The target is mitochondrial succinate dehydrogenase assembly factor 2 from Schizosaccharomyces pombe.

Target sequence: EHTKGDLKRVNRSYETRDAMLARLKYQSRKRGILETDLLLSNFAKDQIDKYPVSLLREYDQLLDEPDWDILYWCSGEREAPEKWKSSQVFKELSKYCRSQRNHTLRMPELF

Starting minibinder: QLMFSKKEVLKILEELLANIEEAGDKEAERNLKKVIRAFKKIPDDGSEETNEKWEDLFYAVLYEGGYIKLDGRGPMKYLQ

This is the structural model for those sequences.
């Protein structure tokens, strides 16, 4: 959310689709729980390159959710809220998460 | 398995600059041009130190929105 003492918010008015994509890939690496870092960074690397802006914005919103909630919802350990059950981005992340049960994930290099 | 090359990052920054130029925001234009010039000076030698500088600058530009911060220093603080 807003930072303490910030008299202005981060201005993304000029953010192009490609800039948004790059930011979301970077943010997917910077969570705080290793399993979420690995899941989201690899999902972002593999799956979101061709998303239209509307889906990138939906992914942006999903990244605001707490890491443990994302993991529990994607694994099926807990039922996701209706907002995310109907979300195409969440459906694709859940499918990706399920497919990763048979693979070892590694943190992608940024550069 | 790099997510971005230097060429790709520069393309993204130039696209942002084009949007800013179209909008007519001269302060943001000036600031982003400085960032692009500074980014071009970072060597592409593959060293860990150089890659960390690229990541720090890229993060500052994209995540913090530093090309339009009102303090006038934006992402340049990561290059000083």
């Amino acid at each position: 959310e807003h930072t303490k003492g910030d008299l202005k918010r981060v201005n993304r008015s000029y953010e192009t689709r490609d800039a948004m994509l790059a930011r979301l890939k970077y943010q997917s690496r910077k969570r705080g729980i290793l399993e979420t870092d690995l899941l989201l960074s690899n999902f972002a690397k593999d799956q979101i390159d061709k998303y239209p802006v509307s889906l990138l914005r939906e992914y942006d919103q999903l990244l605001d959710e707490p890491d443990w909630d994302i993991l529990y919802w994607c694994s099926g350990e807990r039922e996701a809220p209706e907002k995310w059950k109907s979300s195409q981005v969440f459906k694709e992340l859940s499918k990706y998460c399920r497919s990763q049960r048979n693979h070892t994930l590694r943190m992608p290099e940024l550069f | 398995q790099l997510m971005f090359s230097k060429k790709e990052v520069l393309k993204i920054l130039e696209e942002l600059l084009a949007n800013i130029e179209e909008a007519g925001d001269k302060e943001a234009e000036r600031n982003l041009k400085k960032v692009i010039r500074a980014f071009k000076k970072i060597p592409d030698d593959g060293s860990e130190e150089t890659n960390e500088k690229w990541e720090d600058l890229f993060y500052a530009v994209l995540y913090e929105g530093g090309y339009i911060k009102l303090d006038g220093r934006g992402p340049m603080k990561y290059l000083q």

All structures and binding outcomes here are a model's predictions, not laboratory measurements.

With the starting binder as the template, the design to beat, what do the swaps Gln1Leu and Ile12Tyr do?

Prediction: Binding becomes far less likely, and the template stays. Binder Ile12, in the first helix, rests against target Ala19, while Gln1 has no lasting contact. After the swaps, the model cannot place the binder reliably. A tyrosine ring may be too bulky for this spot, though neither swap is tested alone.

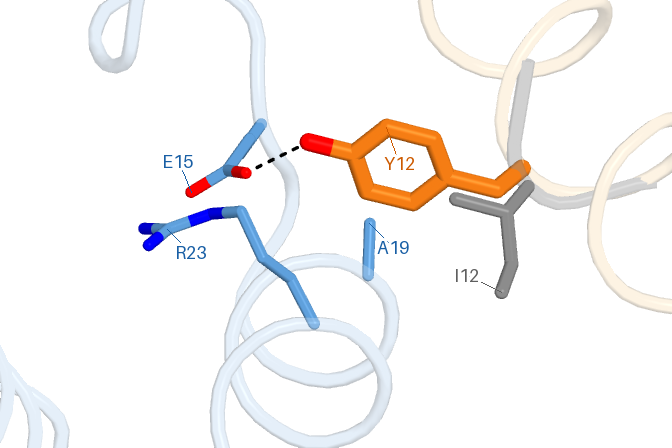
Ile12Tyr near target Glu15, Ala19 and Arg23, with the old binder overlaid on the new pose, the old side chain gray, the new one orange and target residues blue. These views use one predicted model apiece and draw its polar contacts as dashes; the text goes by what most predictions agree on, which may be fewer bonds.

How does a design with Leu2Asn, Glu55Tyr and Gly65Trp compare?

Prediction: Modelled binding is about the same, so the swaps are dropped. Asn2 hydrogen-bonds to the target backbone at Phe111, and Trp65 does so at Asn11. Tyr55 bonds to target Tyr26 and Lys30, where glutamate only grazed the surface. Meanwhile, binder Phe58 and Leu62 lose contact with target Ala22, which may offset these additions.

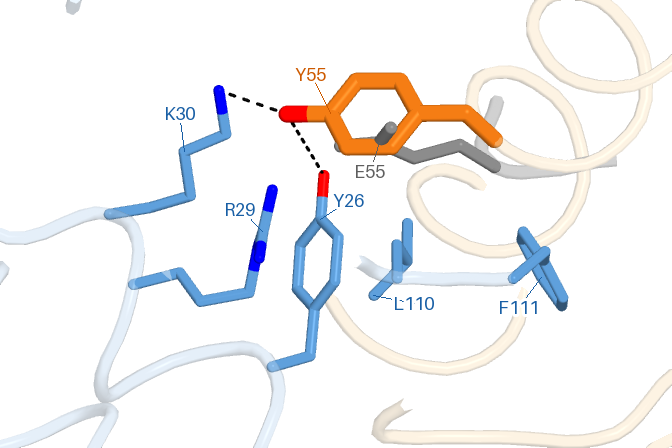
Glu55Tyr beside target Tyr26, Arg29, Lys30 and Leu110.

What happens with Phe4Tyr, Leu16Met and Tyr63Val?

Prediction: Computed binding is far stronger, and this design becomes the template. Tyr4 keeps the loop's contact with target Ala22 and adds Lys25. Met16 stays on target Ala19 but leaves Glu15. In the third helix, Val63 retains the backbone hydrogen bond to target Arg12 and the contact with Gln27, trading Arg23 for Leu7 and Tyr26. A compact hydrophobic side chain may fit better here, but the credit cannot be divided among the swaps.

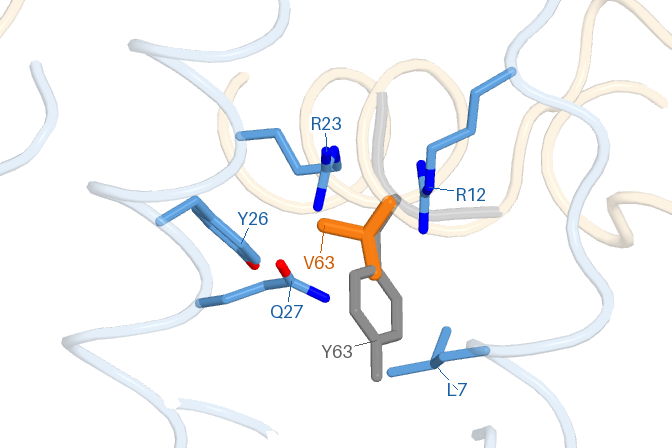
Tyr63Val among target Leu7, Arg12, Arg23, Tyr26 and Gln27.

Do Tyr67His and Arg73Ser change anything?

Prediction: The design is about as likely to bind as the template, which stays. Binder Tyr67 only brushes target Tyr14, whereas His67 lies against it and hydrogen-bonds to the backbone of target Asn11. However, the binder shifts and its Ile68 loses both of those residues, so one loop contact may simply replace another. Position 73 has no stable contact either way.

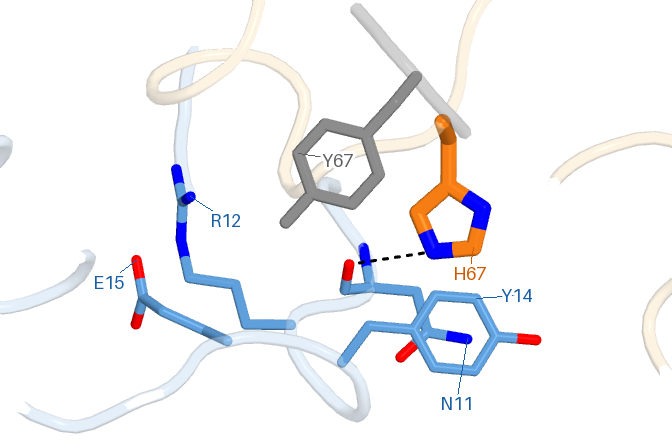
Tyr67His with target Asn11, Arg12, Tyr14 and Glu15.

What follows from Glu15Gln together with Val63Gln?

Prediction: Modelled binding is probably weaker, and neither swap is kept. Binder Glu15 sits near the like charge of target Asp18, and Gln15 replaces that pairing with hydrogen bonds to target Thr16 and Asp18. Gln63 bonds to target Gln27 but gives up valine's contacts with Leu7 and Tyr26, and the pose moves. The lost packing may outweigh the new polar contacts.

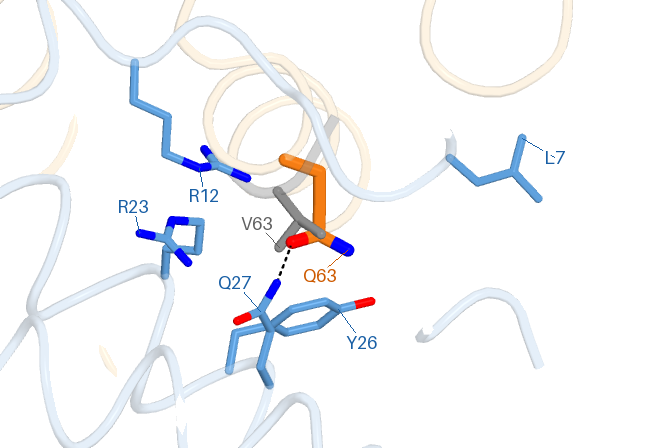
Val63Gln near target Leu7, Arg12, Tyr26 and Gln27.

Where does a design with Tyr4Phe and Trp54Tyr rank?

Prediction: Expected binding is essentially unchanged, as is the template. Like tyrosine, Phe4 touches target Ala22 and Lys25, and it also reaches Phe111, suggesting that the hydroxyl is dispensable. Position 54 stays out of contact. Elsewhere, hydrogen bonds form to target Phe111 and Ser13, while those from binder Asn19 and Leu62 are lost.

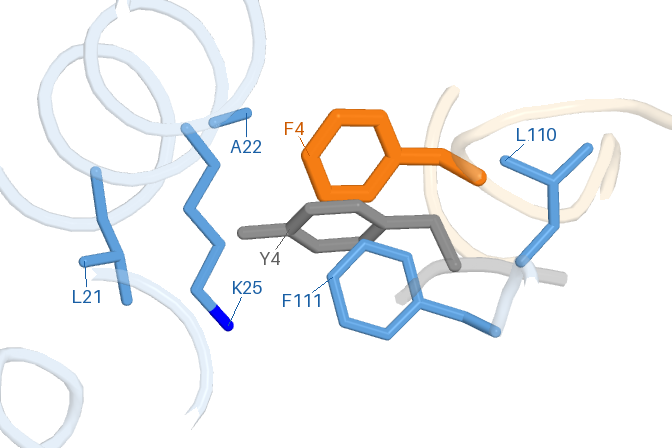
Tyr4Phe beside target Ala22, Lys25 and Phe111.

What if Trp54Tyr comes with Ile68Gly and Leu70Pro?

Prediction: The model finds binding about equally likely, and the template stands. Binder Ile68 touches target Asn11 and Tyr14, and Leu70 touches Asn11. Glycine and proline keep none of this, and Tyr54 adds no contact. Either these loop contacts matter little, or a new salt bridge from binder Lys11 to target Asp18 compensates.

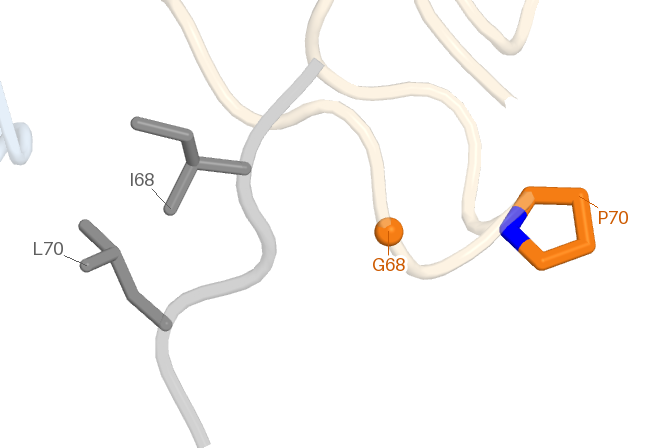
Ile68Gly and Leu70Pro, with the old binder overlaid on the new pose and no target residue close enough to draw.

How does the binder respond to Val9Ser and Glu64Asn?

Prediction: It is more likely to bind, by the model, and both swaps enter the template. Position 9 has no lasting target contact before or after, and position 64 only skims target Val10 in both forms. The pose shifts, taking binder Ile68 off target Asn11 and Tyr14. These contacts do not explain the gain.

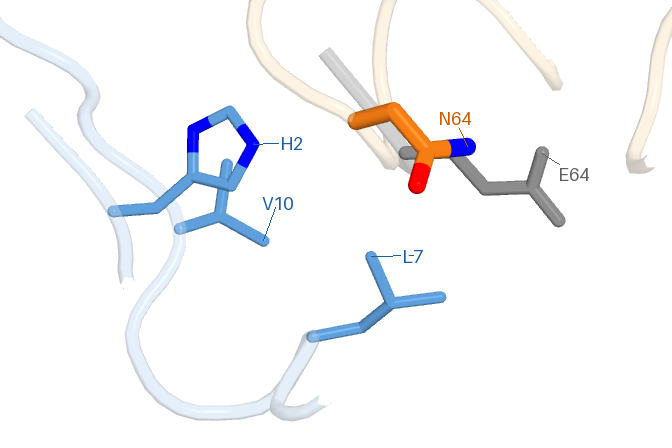
Glu64Asn with target His2, Leu7 and Val10.

On this template, what comes of Thr50Asn and Tyr67His?

Prediction: Computed binding is slightly stronger, and both swaps carry forward. Position 50 makes no steady contact with either side chain. Binder Tyr67 leans on target Asn11, and His67 keeps that contact while adding a hydrogen bond to its backbone and packing against target Tyr14. The smaller polar ring plausibly helps, although it brought no gain alongside Arg73Ser on the earlier template, so any benefit seems to depend on context.

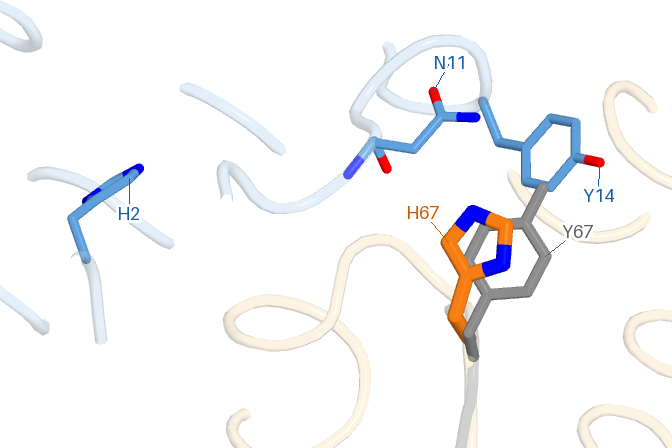
Tyr67His near target His2, Asn11 and Tyr14.

What is the effect of Met3Tyr with the charge reversal Glu15Lys?

Prediction: Modelled binding hardly moves, so the template is retained. Binder Met3 spans target Lys25 and Arg29, while Tyr3 touches only Arg29. Lys15 removes the like-charge pairing with target Asp18 but scarcely reaches it and forms no salt bridge. That apparent repulsion may cost little.

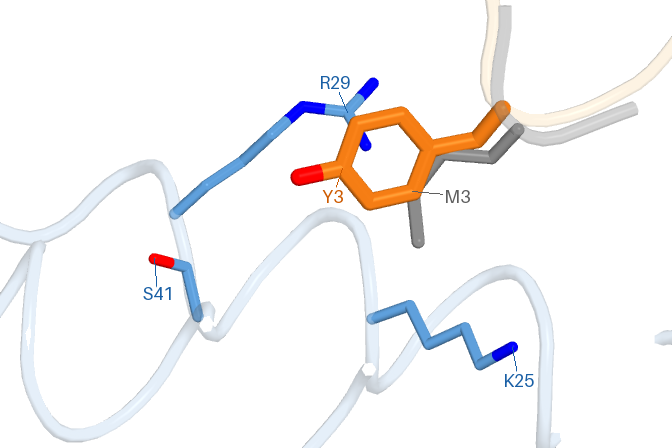
Met3Tyr beside target Lys25, Arg29 and Ser41.

How about Met3Asp and Gly65Ser?

Prediction: The computed likelihood of binding stays level, and the swaps are set aside. Asp3 exchanges methionine's packing for a salt bridge with target Arg29. Where Gly65 only grazed the target's loop, Ser65 hydrogen-bonds to Arg12, but binder Leu62 loses its backbone bond to that arginine. Both changes look like even trades.

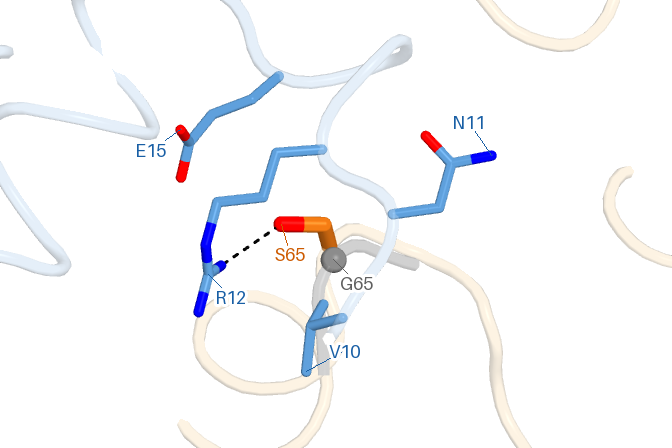
Gly65Ser with target Val10, Asn11, Arg12 and Glu15.

Does the ranking move with Ala60Phe and Ile68Met?

Prediction: Expected binding is much the same, leaving the template in place. Neither position holds a target contact before or after. The binder's first two residues gain backbone hydrogen bonds to target Leu110 and Phe111, while Met3 leaves target Arg29 and His67 loses its bond to target Asn11.

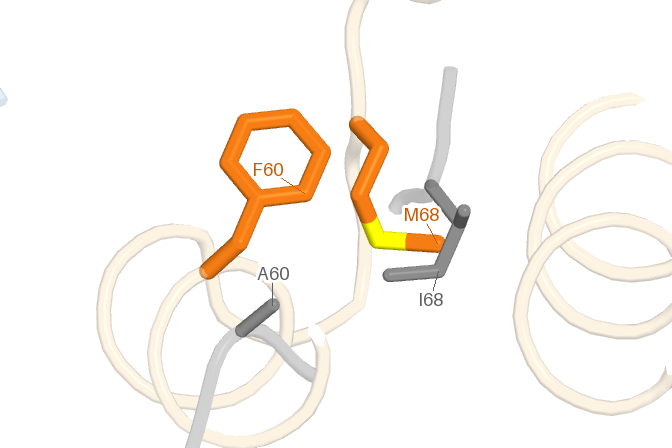
Ala60Phe and Ile68Met, with no target residue near enough to show.

What do Glu15Thr and Leu62Glu do together?

Prediction: The design is far less likely to bind, by the model, and is not kept. In the template's third helix, Leu62 nestles against target Ala19, Ala22 and Arg23, with its backbone bonded to Arg12. The variant has no dependable pose. Placing a charge against two alanines is the likelier cause, since other designs altered at position 15 still dock, but Thr15 cannot be cleared.

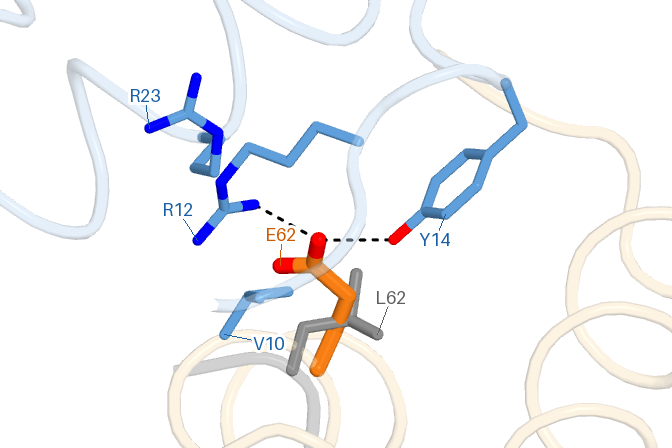
Leu62Glu near target Val10, Arg12, Tyr14 and Arg23, with the old binder overlaid on the new pose.

How does a design carrying Asn19Tyr and Gly65Ala fare?

Prediction: Modelled binding is far weaker, so the template holds. Binder Asn19 hydrogen-bonds to the backbone of target Tyr14. Tyr19 lies against target Tyr14 and Thr16 without making that bond. Ala65 touches target Arg12, and binder Phe58 comes off target Ala22. Because earlier designs tolerate tryptophan and serine at position 65, suspicion falls on replacing the small amide with a bulky ring.

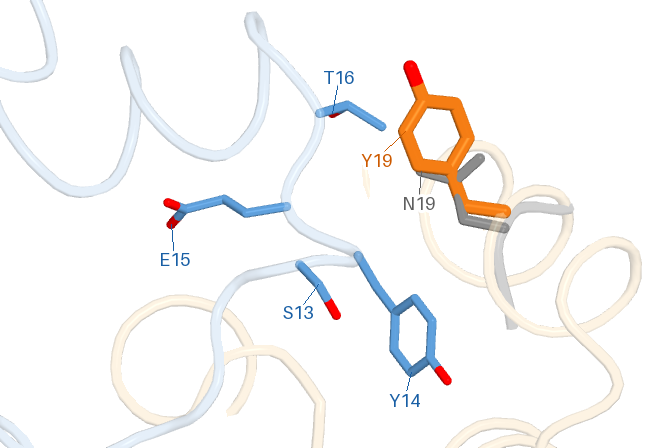
Asn19Tyr beside target Ser13, Tyr14, Glu15 and Thr16.

What results from Tyr4Met and Leu62Trp?

Prediction: The model rates binding far less likely, and neither swap is adopted. Binder Tyr4 and Leu62 both rest on target Ala22 in the template, and with both replaced no reliable complex emerges. Tryptophan may be too large for leucine's site. Both designs that replace Leu62 fare badly, suggesting a need for its size and nonpolar character, though each carries a second swap.

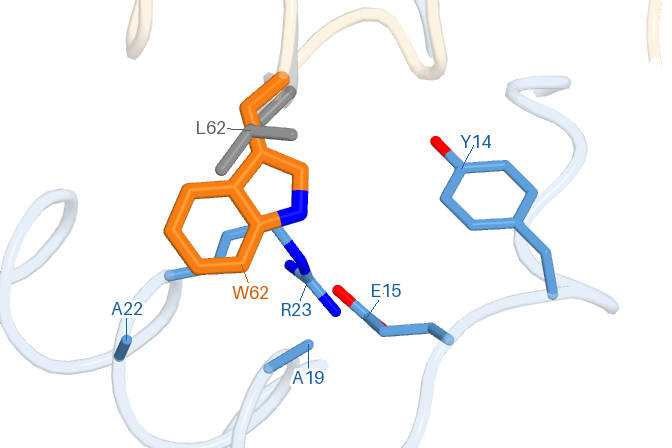
Leu62Trp near target Tyr14, Ala19, Ala22 and Arg23, with the old binder overlaid on the new pose.

The best design in the series carries Phe4Tyr, Val9Ser, Leu16Met, Thr50Asn, Tyr63Val, Glu64Asn and Tyr67His. Its predicted binding is far stronger than the starting binder's, and its interface is modelled with confidence.

Final sequence: QLMYSKKESLKILEEMLANIEEAGDKEAERNLKKVIRAFKKIPDDGSEENNEKWEDLFYAVLVNGGHIKLDGRGPMKYLQ

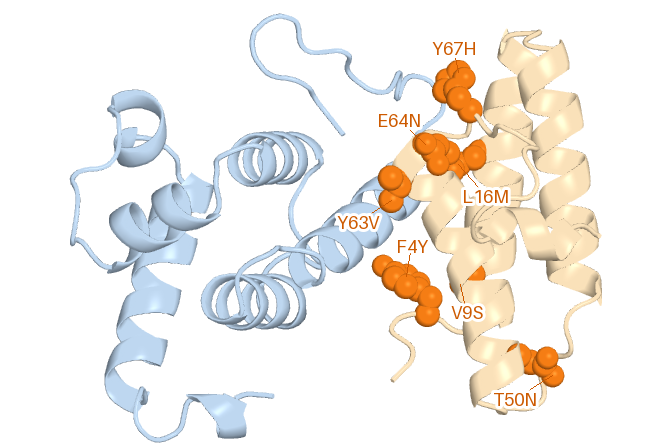
The whole final complex, with the target pale blue, the binder pale orange and side chains that differ from the start as orange spheres.

The predictions favor a binder that covers the target's helical Ala19 and Ala22 with well-fitted, largely nonpolar side chains: Ile12, Met16 and Leu62, flanked by aromatic rings at positions 4 and 58. Further along that helix, binder Tyr59 and a compact Val63 meet target Tyr26. In the target's loop, Tyr14 is enclosed by binder Ile20 and Ala23 and hydrogen-bonded by the small polar Asn19 and Asp25. Binder His67 bonds to the backbone of target Asn11, and the binder backbone at positions 62 and 63 holds target Arg12.

Judging from swaps made in combination, the predictions disfavor bulky rings at binder positions 12, 19 and 62, a negative charge at 62, and probably a polar side chain at 63. Positions 3, 54, 68 and 70 appear more forgiving. Extra hydrogen bonds or salt bridges around the rim bring little expected benefit when existing contacts are lost in exchange.